The target is the transcription factor FapR from Bacillus cytotoxicus.

Target sequence: MKKRRSKKERQALLQQTIETNPFITDEDLAERFQVSIQTVRLDRMELSIPELRERIKHVATKNHEENVKSLPLEEIVGEIIDIELDRHAISIFEVKLEHVFQRNQIARGHHLFAQANSLAVAVIDEDLALTAKSTIRYIRPVKLGERVVAKARVEDVENDKGRTIVKVRSFVGEELVFTGTFEMYRSSNYSEEGNSL

Starting binder sequence: MSEEEKRKKARREELIEDLELLIEFFIKNMRLLISLYNRALRAYKRAPESDKERKKRNIEEMKKAARNMAKYTEQYGLGIASITKWIIKLS

The predicted pose of the binder on its target:
């Protein structure tokens, strides 16, 4: 029975250890395998295993993407790329041929509204939220092929009617193209006897 | 303090800020998982007893959220612990 690991055996175990715990440090690996930190670093380089900071970022990003994809959101216009319920959300909508007036290739305004309104509904931490009122402004025309990034922010203070206010600003690049203020009903504000909206 | 020492301090502080943002990102994800479970629970409670398919669907959403919480809670704990140790070492 060997008392010391071969390089090949050590590298296989090191890779398995990092796969099980992506957050393990080079120092902990060096201690576990009884080698220098420089040896651990060389092993990682030969195995194409990134440094700790990059491993942490990768896990965080991948987990967020999986969680966002698991949202049961059936009527979203665009794709949600970030969401923190009752705080903010971001979606992307690409303007395609079916979204534009054929003559001038300008997006029909209702697609920008639909993206913004559906995002305002999605960001509310309720199984059912409804838009009661919207005030919107189209800043400039959006054309075929442009990617619209909508950013929703939930305000901390409800309005006089007890409605949650969601403000949406939509951008192409850094250019503002649409704004909206959405007053939202929350289903949790109604009694079990089925109060109407 | 030498210019070299000033640069090392500035880089260390920048790294610490990045690590703190990663902690906030893990916390954000945990809050989302909790919210998804609570959303499904509210929908279950709100669904009429006569709508058995809706009740069953809501239970499956709660189970999905719970499985995701179990899967990711361990990773978030390991991640936050690792980041915290790193910040202490840099401090």

All structures and changes in binding described here are computed predictions, not measurements.

## Variant 1: D18Y and K28S

What happens when D18Y and K28S replace two charged residues in the binder's first helix?

Prediction: The pair is predicted to weaken binding greatly. In the parent sequence, D18 forms a salt bridge with target R53, and K28 forms one with target D82. Neutral side chains cannot keep these charge pairings, which may explain the loss, although the variant cannot be placed reliably on the target. The starting design remains the parent sequence.

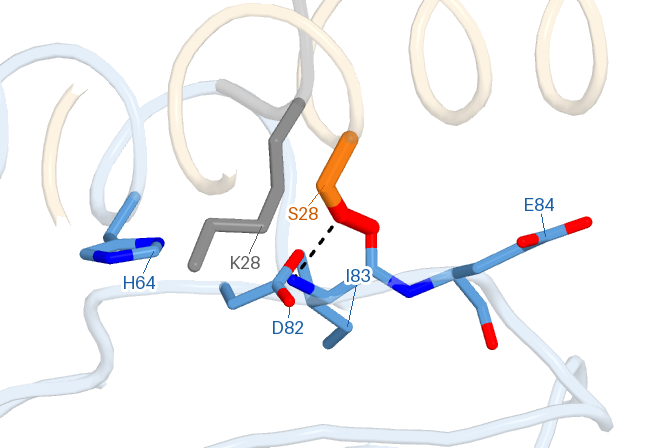
Binder mutation K28S, with the old side chain in gray, the new one in orange, and target H64, D82, I83 and E84 in blue. Throughout, dashed lines are the polar contacts of just the one model drawn; the text goes by what most predictions agree on, which may be fewer bonds.

## Variant 2: N29L and L78S

How does the binder fare with N29L in helix 1 and L78S in helix 2?

Prediction: It scores far below the parent sequence, and neither mutation is kept. Binder N29 hydrogen-bonds to target H64, while L78 rests against target F23. The new contacts are uncertain, but a leucine side chain cannot make that hydrogen bond, and serine offers an aromatic ring little nonpolar surface.

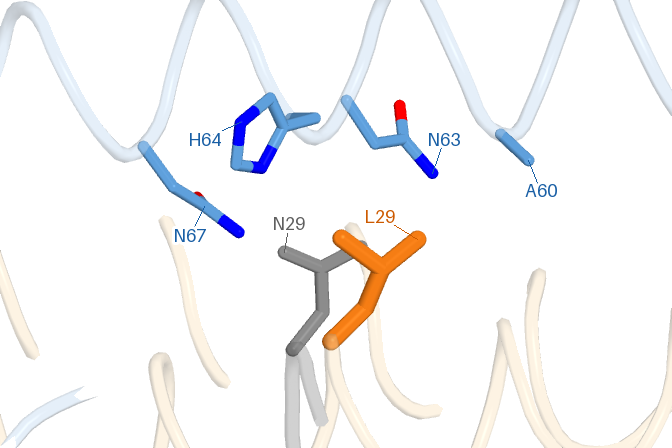
N29L beside target A60, N63, H64 and N67.

## Variant 3: N29L and R31Y

What if N29L is paired with R31Y, also in helix 1?

Prediction: Predicted binding is sharply reduced, so the parent sequence stays. Binder R31 forms a salt bridge with target E84 but also lies near the positive target R87. Tyrosine would remove both the attraction and the possible repulsion, while N29L again gives up the bond to target H64. Their separate effects are unknown.

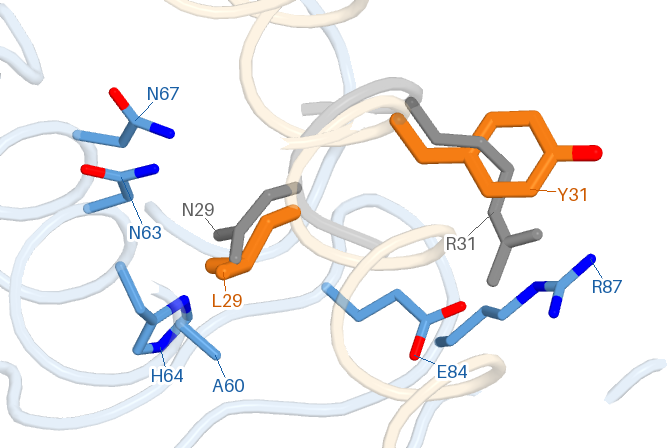
N29L and R31Y laid onto the parent's pose, near target H64, N67, E84 and R87.

## Variant 4: K28S and S82Q

What is the effect of K28S in helix 1 together with S82Q in helix 2?

Prediction: The modelled interaction gets weaker, and the pair is dropped. K28S removes the charge that pairs with target D82. Binder S82 touches target F23 and hydrogen-bonds to its backbone, where the longer glutamine may fit poorly, though no dependable structure confirms this. The loss is smaller than in variant 1, suggesting that alongside K28S, S82Q costs less than D18Y.

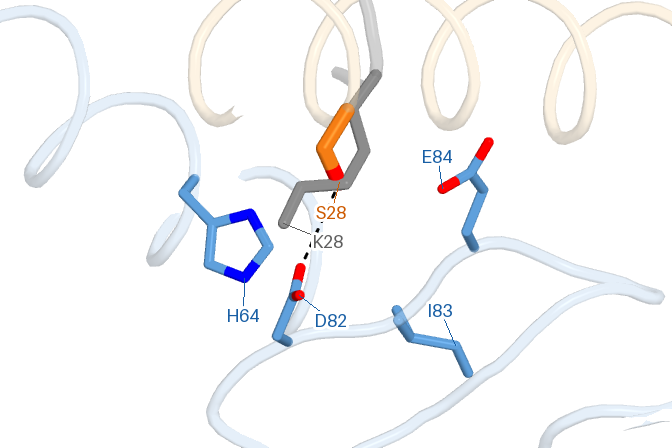
K28S with target H64, D82, I83 and E84.

## Variant 5: R46Y and Q75N

How do R46Y in helix 1 and Q75N in helix 2 affect the design?

Prediction: They are predicted to impair binding severely and are not retained. Binder R46 forms a salt bridge with target D127 and a hydrogen bond with target S187, and binder Q75 hydrogen-bonds to target N63. The variant's placement is unresolved, but tyrosine lacks the charge, and asparagine, one carbon shorter than glutamine, may not reach its partner.

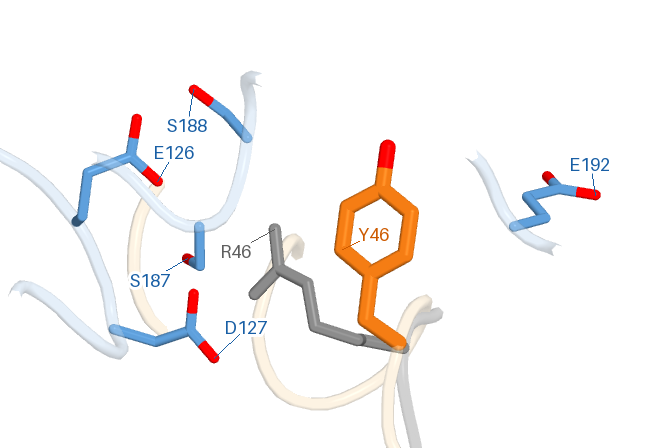
R46Y superimposed on the parent's pose, with target E126, D127 and S187.

## Variant 6: S35R and Y72L

What follows from combining S35R in helix 1 with Y72L in helix 2?

Prediction: The variant scores far below the parent sequence and is set aside. The small binder S35 sits against target L85 and hydrogen-bonds to target D125, so arginine may crowd this spot. Binder Y72 lies on target N63 and hydrogen-bonds to target E66, a bond leucine cannot supply. Without a reliable model of the complex, both explanations are tentative.

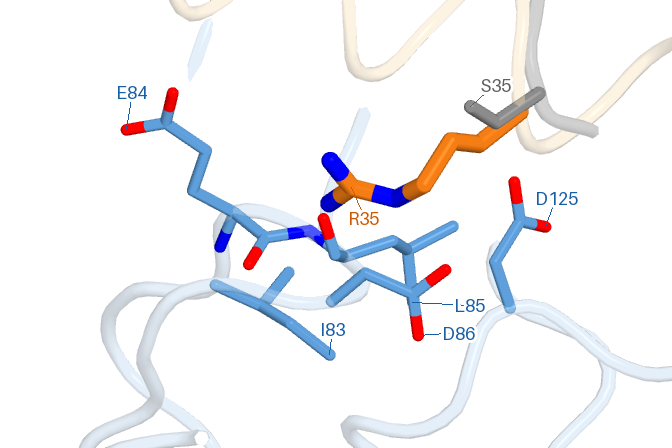
S35R laid onto the parent's pose, near target E84, L85 and D125.

## Variant 7: R31Y and L32T

What do the neighbouring helix 1 mutations R31Y and L32T do?

Prediction: The modelled interaction becomes much weaker, leaving the parent sequence in place. Binder L32 nestles against target N67, I83 and L85. The smaller, more polar threonine probably covers this largely hydrophobic patch less well, and it is also less favourable in a helix. R31Y again forfeits the salt bridge to target E84.

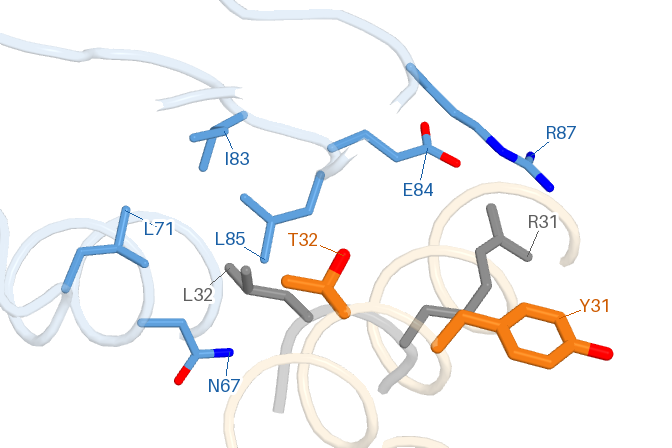
L32T and R31Y overlaid on the parent's pose, with target N67, I83, E84, L85 and R87.

## Variant 8: R46L and L78R

How does the design respond to R46L in helix 1 and L78R in helix 2?

Prediction: Predicted binding is greatly reduced, and both mutations are discarded. Leucine cannot replace the salt bridge from binder R46 to target D127, and arginine brings a charge to where binder L78 meets target F23. Either mismatch could contribute, but the new side chains cannot be located with confidence.

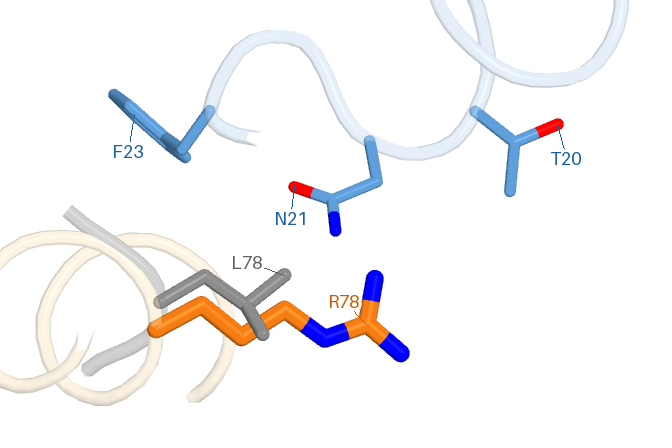
L78R placed on the parent's pose, beside target T20, N21 and F23.

## Variant 9: L36S and R42H

What comes of making L36S and R42H along helix 1?

Prediction: This pair is predicted to weaken binding substantially, so it is not carried forward. Binder L36 makes a hydrophobic contact with target L71, which serine would probably lose. Binder R42 forms salt bridges with target D125 and E126 and bonds to the D125 backbone. Histidine, shorter and mostly uncharged at neutral pH, seems ill suited to that acidic loop.

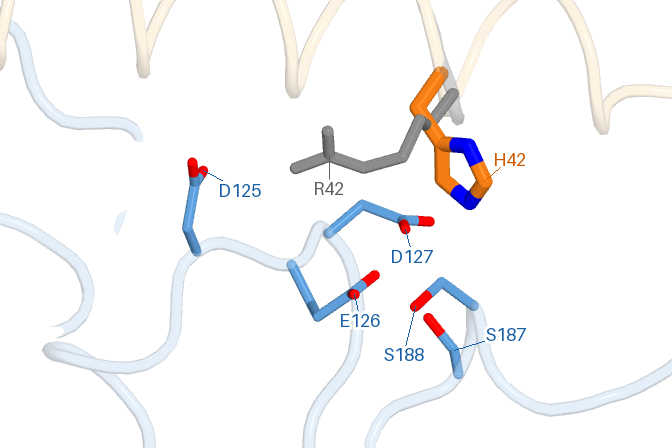
R42H laid onto the parent's pose, with target D125, E126 and D127.

## Variant 10: R39E and A43K

What happens with R39E and A43K, one turn apart in helix 1?

Prediction: The variant scores far below the parent sequence, which is retained. Binder R39 hydrogen-bonds to the backbone of target I124 and E126, and binder A43 touches target D127. Glutamate cannot donate those bonds and may be repelled by the acidic loop. Lysine could in principle pair with D127, but any such benefit does not rescue the combination.

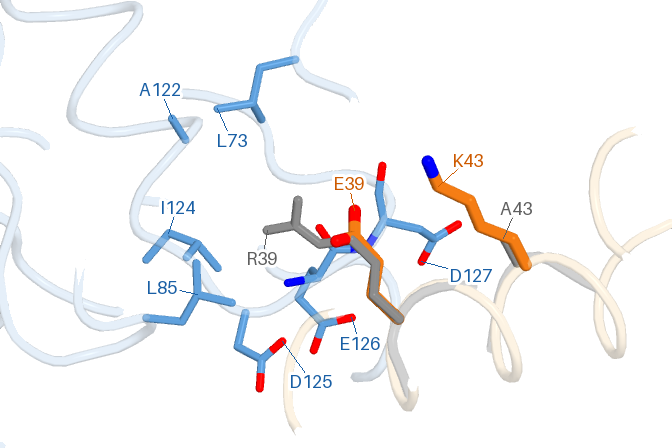
R39E and A43K superimposed on the parent's pose, near target I124, D125, E126 and D127.

## Variant 11: L36Y and A43D

How does a variant with L36Y and A43D in helix 1 compare?

Prediction: It is predicted to impair binding heavily and is dropped. Tyrosine may be too bulky where binder L36 meets target L71, and aspartate would put a negative charge where binder A43 touches target D127. Both readings rest on the parent's contacts, since the variant's own arrangement is uncertain.

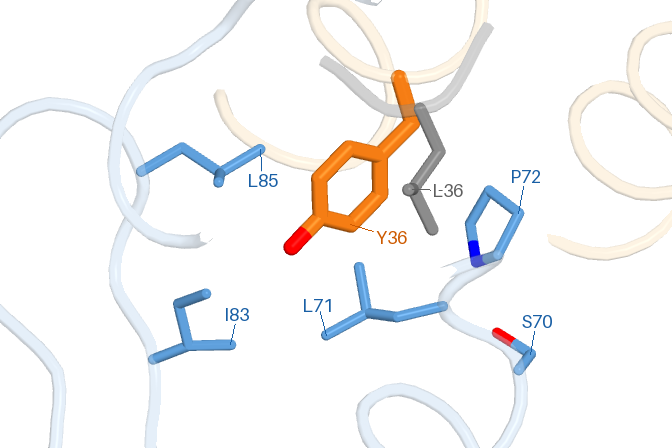
L36Y overlaid on the parent's pose, with target L71, P72, I83 and L85.

## Variant 12: F26L and R46H

What is the result of F26L and R46H, well apart on helix 1?

Prediction: The modelled interaction gets far weaker, and the parent sequence is unchanged. Binder F26 lies against target F23, I56 and A60, a nonpolar surface that leucine may fill less fully. Histidine probably loses the salt bridge to target D127. Every replacement of binder R46 so far accompanies a large predicted loss, though always with a second mutation.

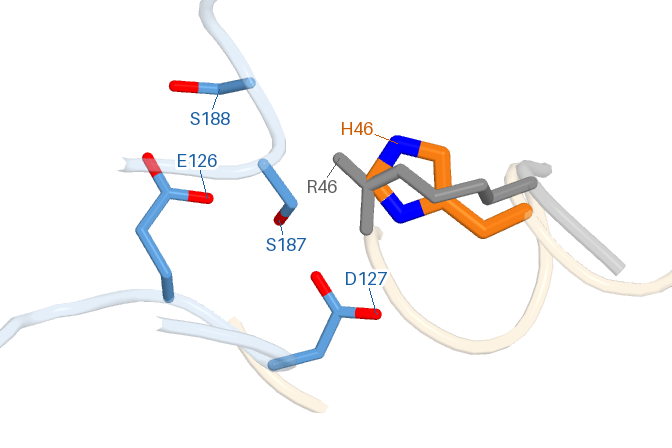
R46H placed on the parent's pose, beside target E126, D127, S187 and S188.

## Variant 13: N29L and S82N

What if N29L in helix 1 comes with S82N in helix 2?

Prediction: Predicted binding is again much reduced, and neither mutation is adopted. Leucine gives up the hydrogen bond to target H64, and asparagine may disturb the close fit of binder S82 against target F23. The repeated losses with N29L suggest that leucine suits this site poorly, although no variant tests it alone.

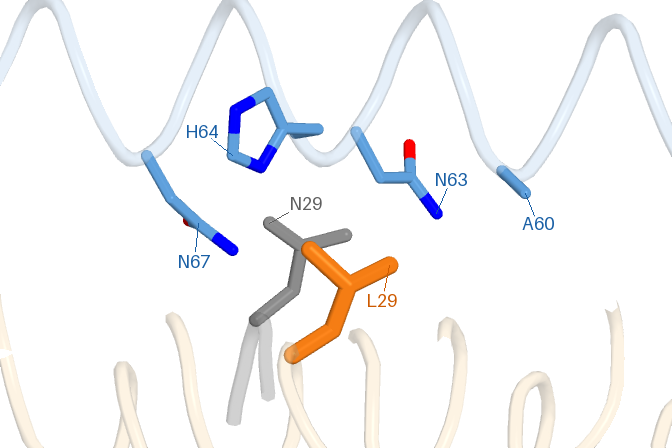
N29L among target A60, N63, H64 and N67.

## Variant 14: E61R and K64R

How does the binder fare with E61R and K64R, both in helix 2?

Prediction: The pair is predicted to strengthen binding greatly, and this variant becomes the parent sequence. Binder E61 has no consistent target contact, whereas R61 rests against target P72. Binder K64 only grazes target S70, whereas R64 settles against it. Arginine's long chain and flat end may supply extra packing surface for this loop.

Elsewhere, binder R11 and E17 gain salt bridges to target E27 and R53, respectively, and binder D18 gains contact with target L52. Binder F26 loses contact with target F23, and binder N29 loses its hydrogen bond and packing with target H64. The gain may therefore reflect a wider adjustment of the interface, and neither mutation can be credited alone.

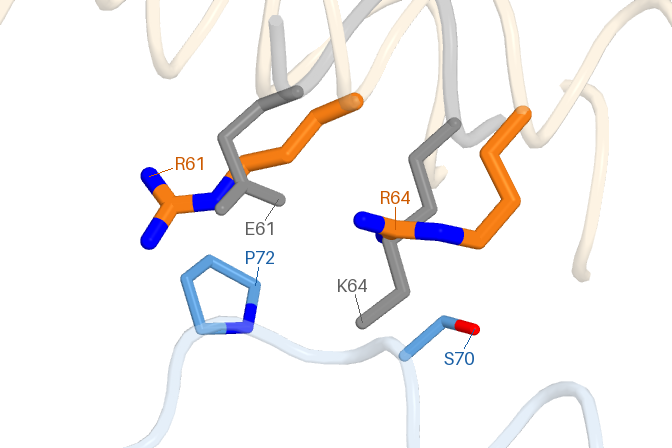
K64R and E61R with target S70 and P72.

## Variant 15: E17S and R61Q

What do E17S in helix 1 and R61Q in helix 2 do to the new parent sequence?

Prediction: Predicted binding is improved, and both mutations are kept. At binder position 17, a hydrogen bond to target R53 replaces the salt bridge. Q61 still lies against target P72, suggesting that this contact needs no positive charge. Binder I83 also gains contact with target T25. These changes do not clearly explain the improvement.

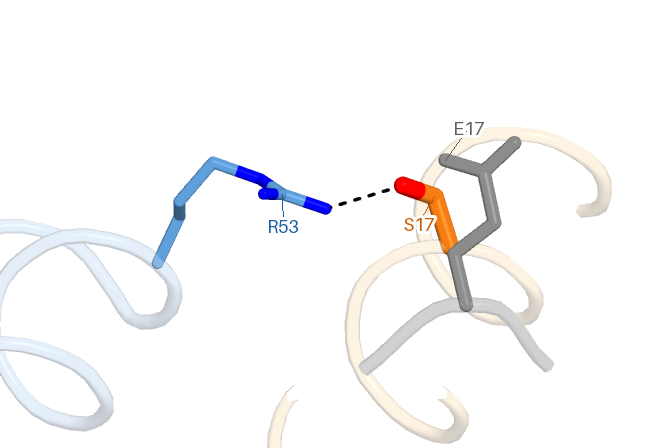
E17S beside target R53.

## What does this target want from a binder?

The best design overall is variant 15, which carries E17S, E61Q and K64R relative to the start and scores far above it.

Final sequence: MSEEEKRKKARREELISDLELLIEFFIKNMRLLISLYNRALRAYKRAPESDKERKKRNIEQMKRAARNMAKYTEQYGLGIASITKWIIKLS

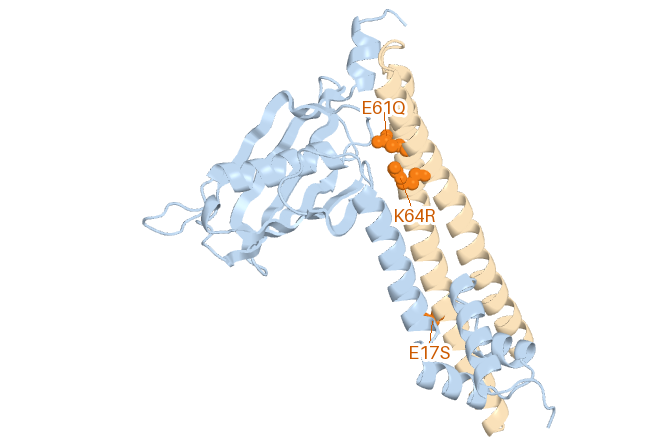
The whole final complex, with the target in pale blue, the binder in pale orange, and side chains that differ from the start as orange spheres.

The predictions favor arginines at binder positions 39, 42 and 46, facing the target's acidic D125–D127 loop, with small residues at nearby positions 35 and 43. They also favor keeping binder D18 opposite target R53 and binder K28 opposite target D82. Nonpolar binder residues carry much of the packing: L21, L22 and F25 around target I56, L32 against target I83 and L85, and L36 against target L71. Binder N29, Q75 and S82 supply hydrogen bonds, in the final model to target H64, N63 and T25, respectively.

The predicted gains come with R64 and either arginine or glutamine at binder position 61, reaching target S70 and P72, with Q61 favored in combination with S17. Because all mutations come in pairs, preferences at single positions remain inferences. On that basis, the predictions argue against removing positive charge or adding negative charge beside the acidic loop, making the contacting leucines polar, replacing hydrogen-bonding side chains with leucine, and enlarging small residues that sit close to the target.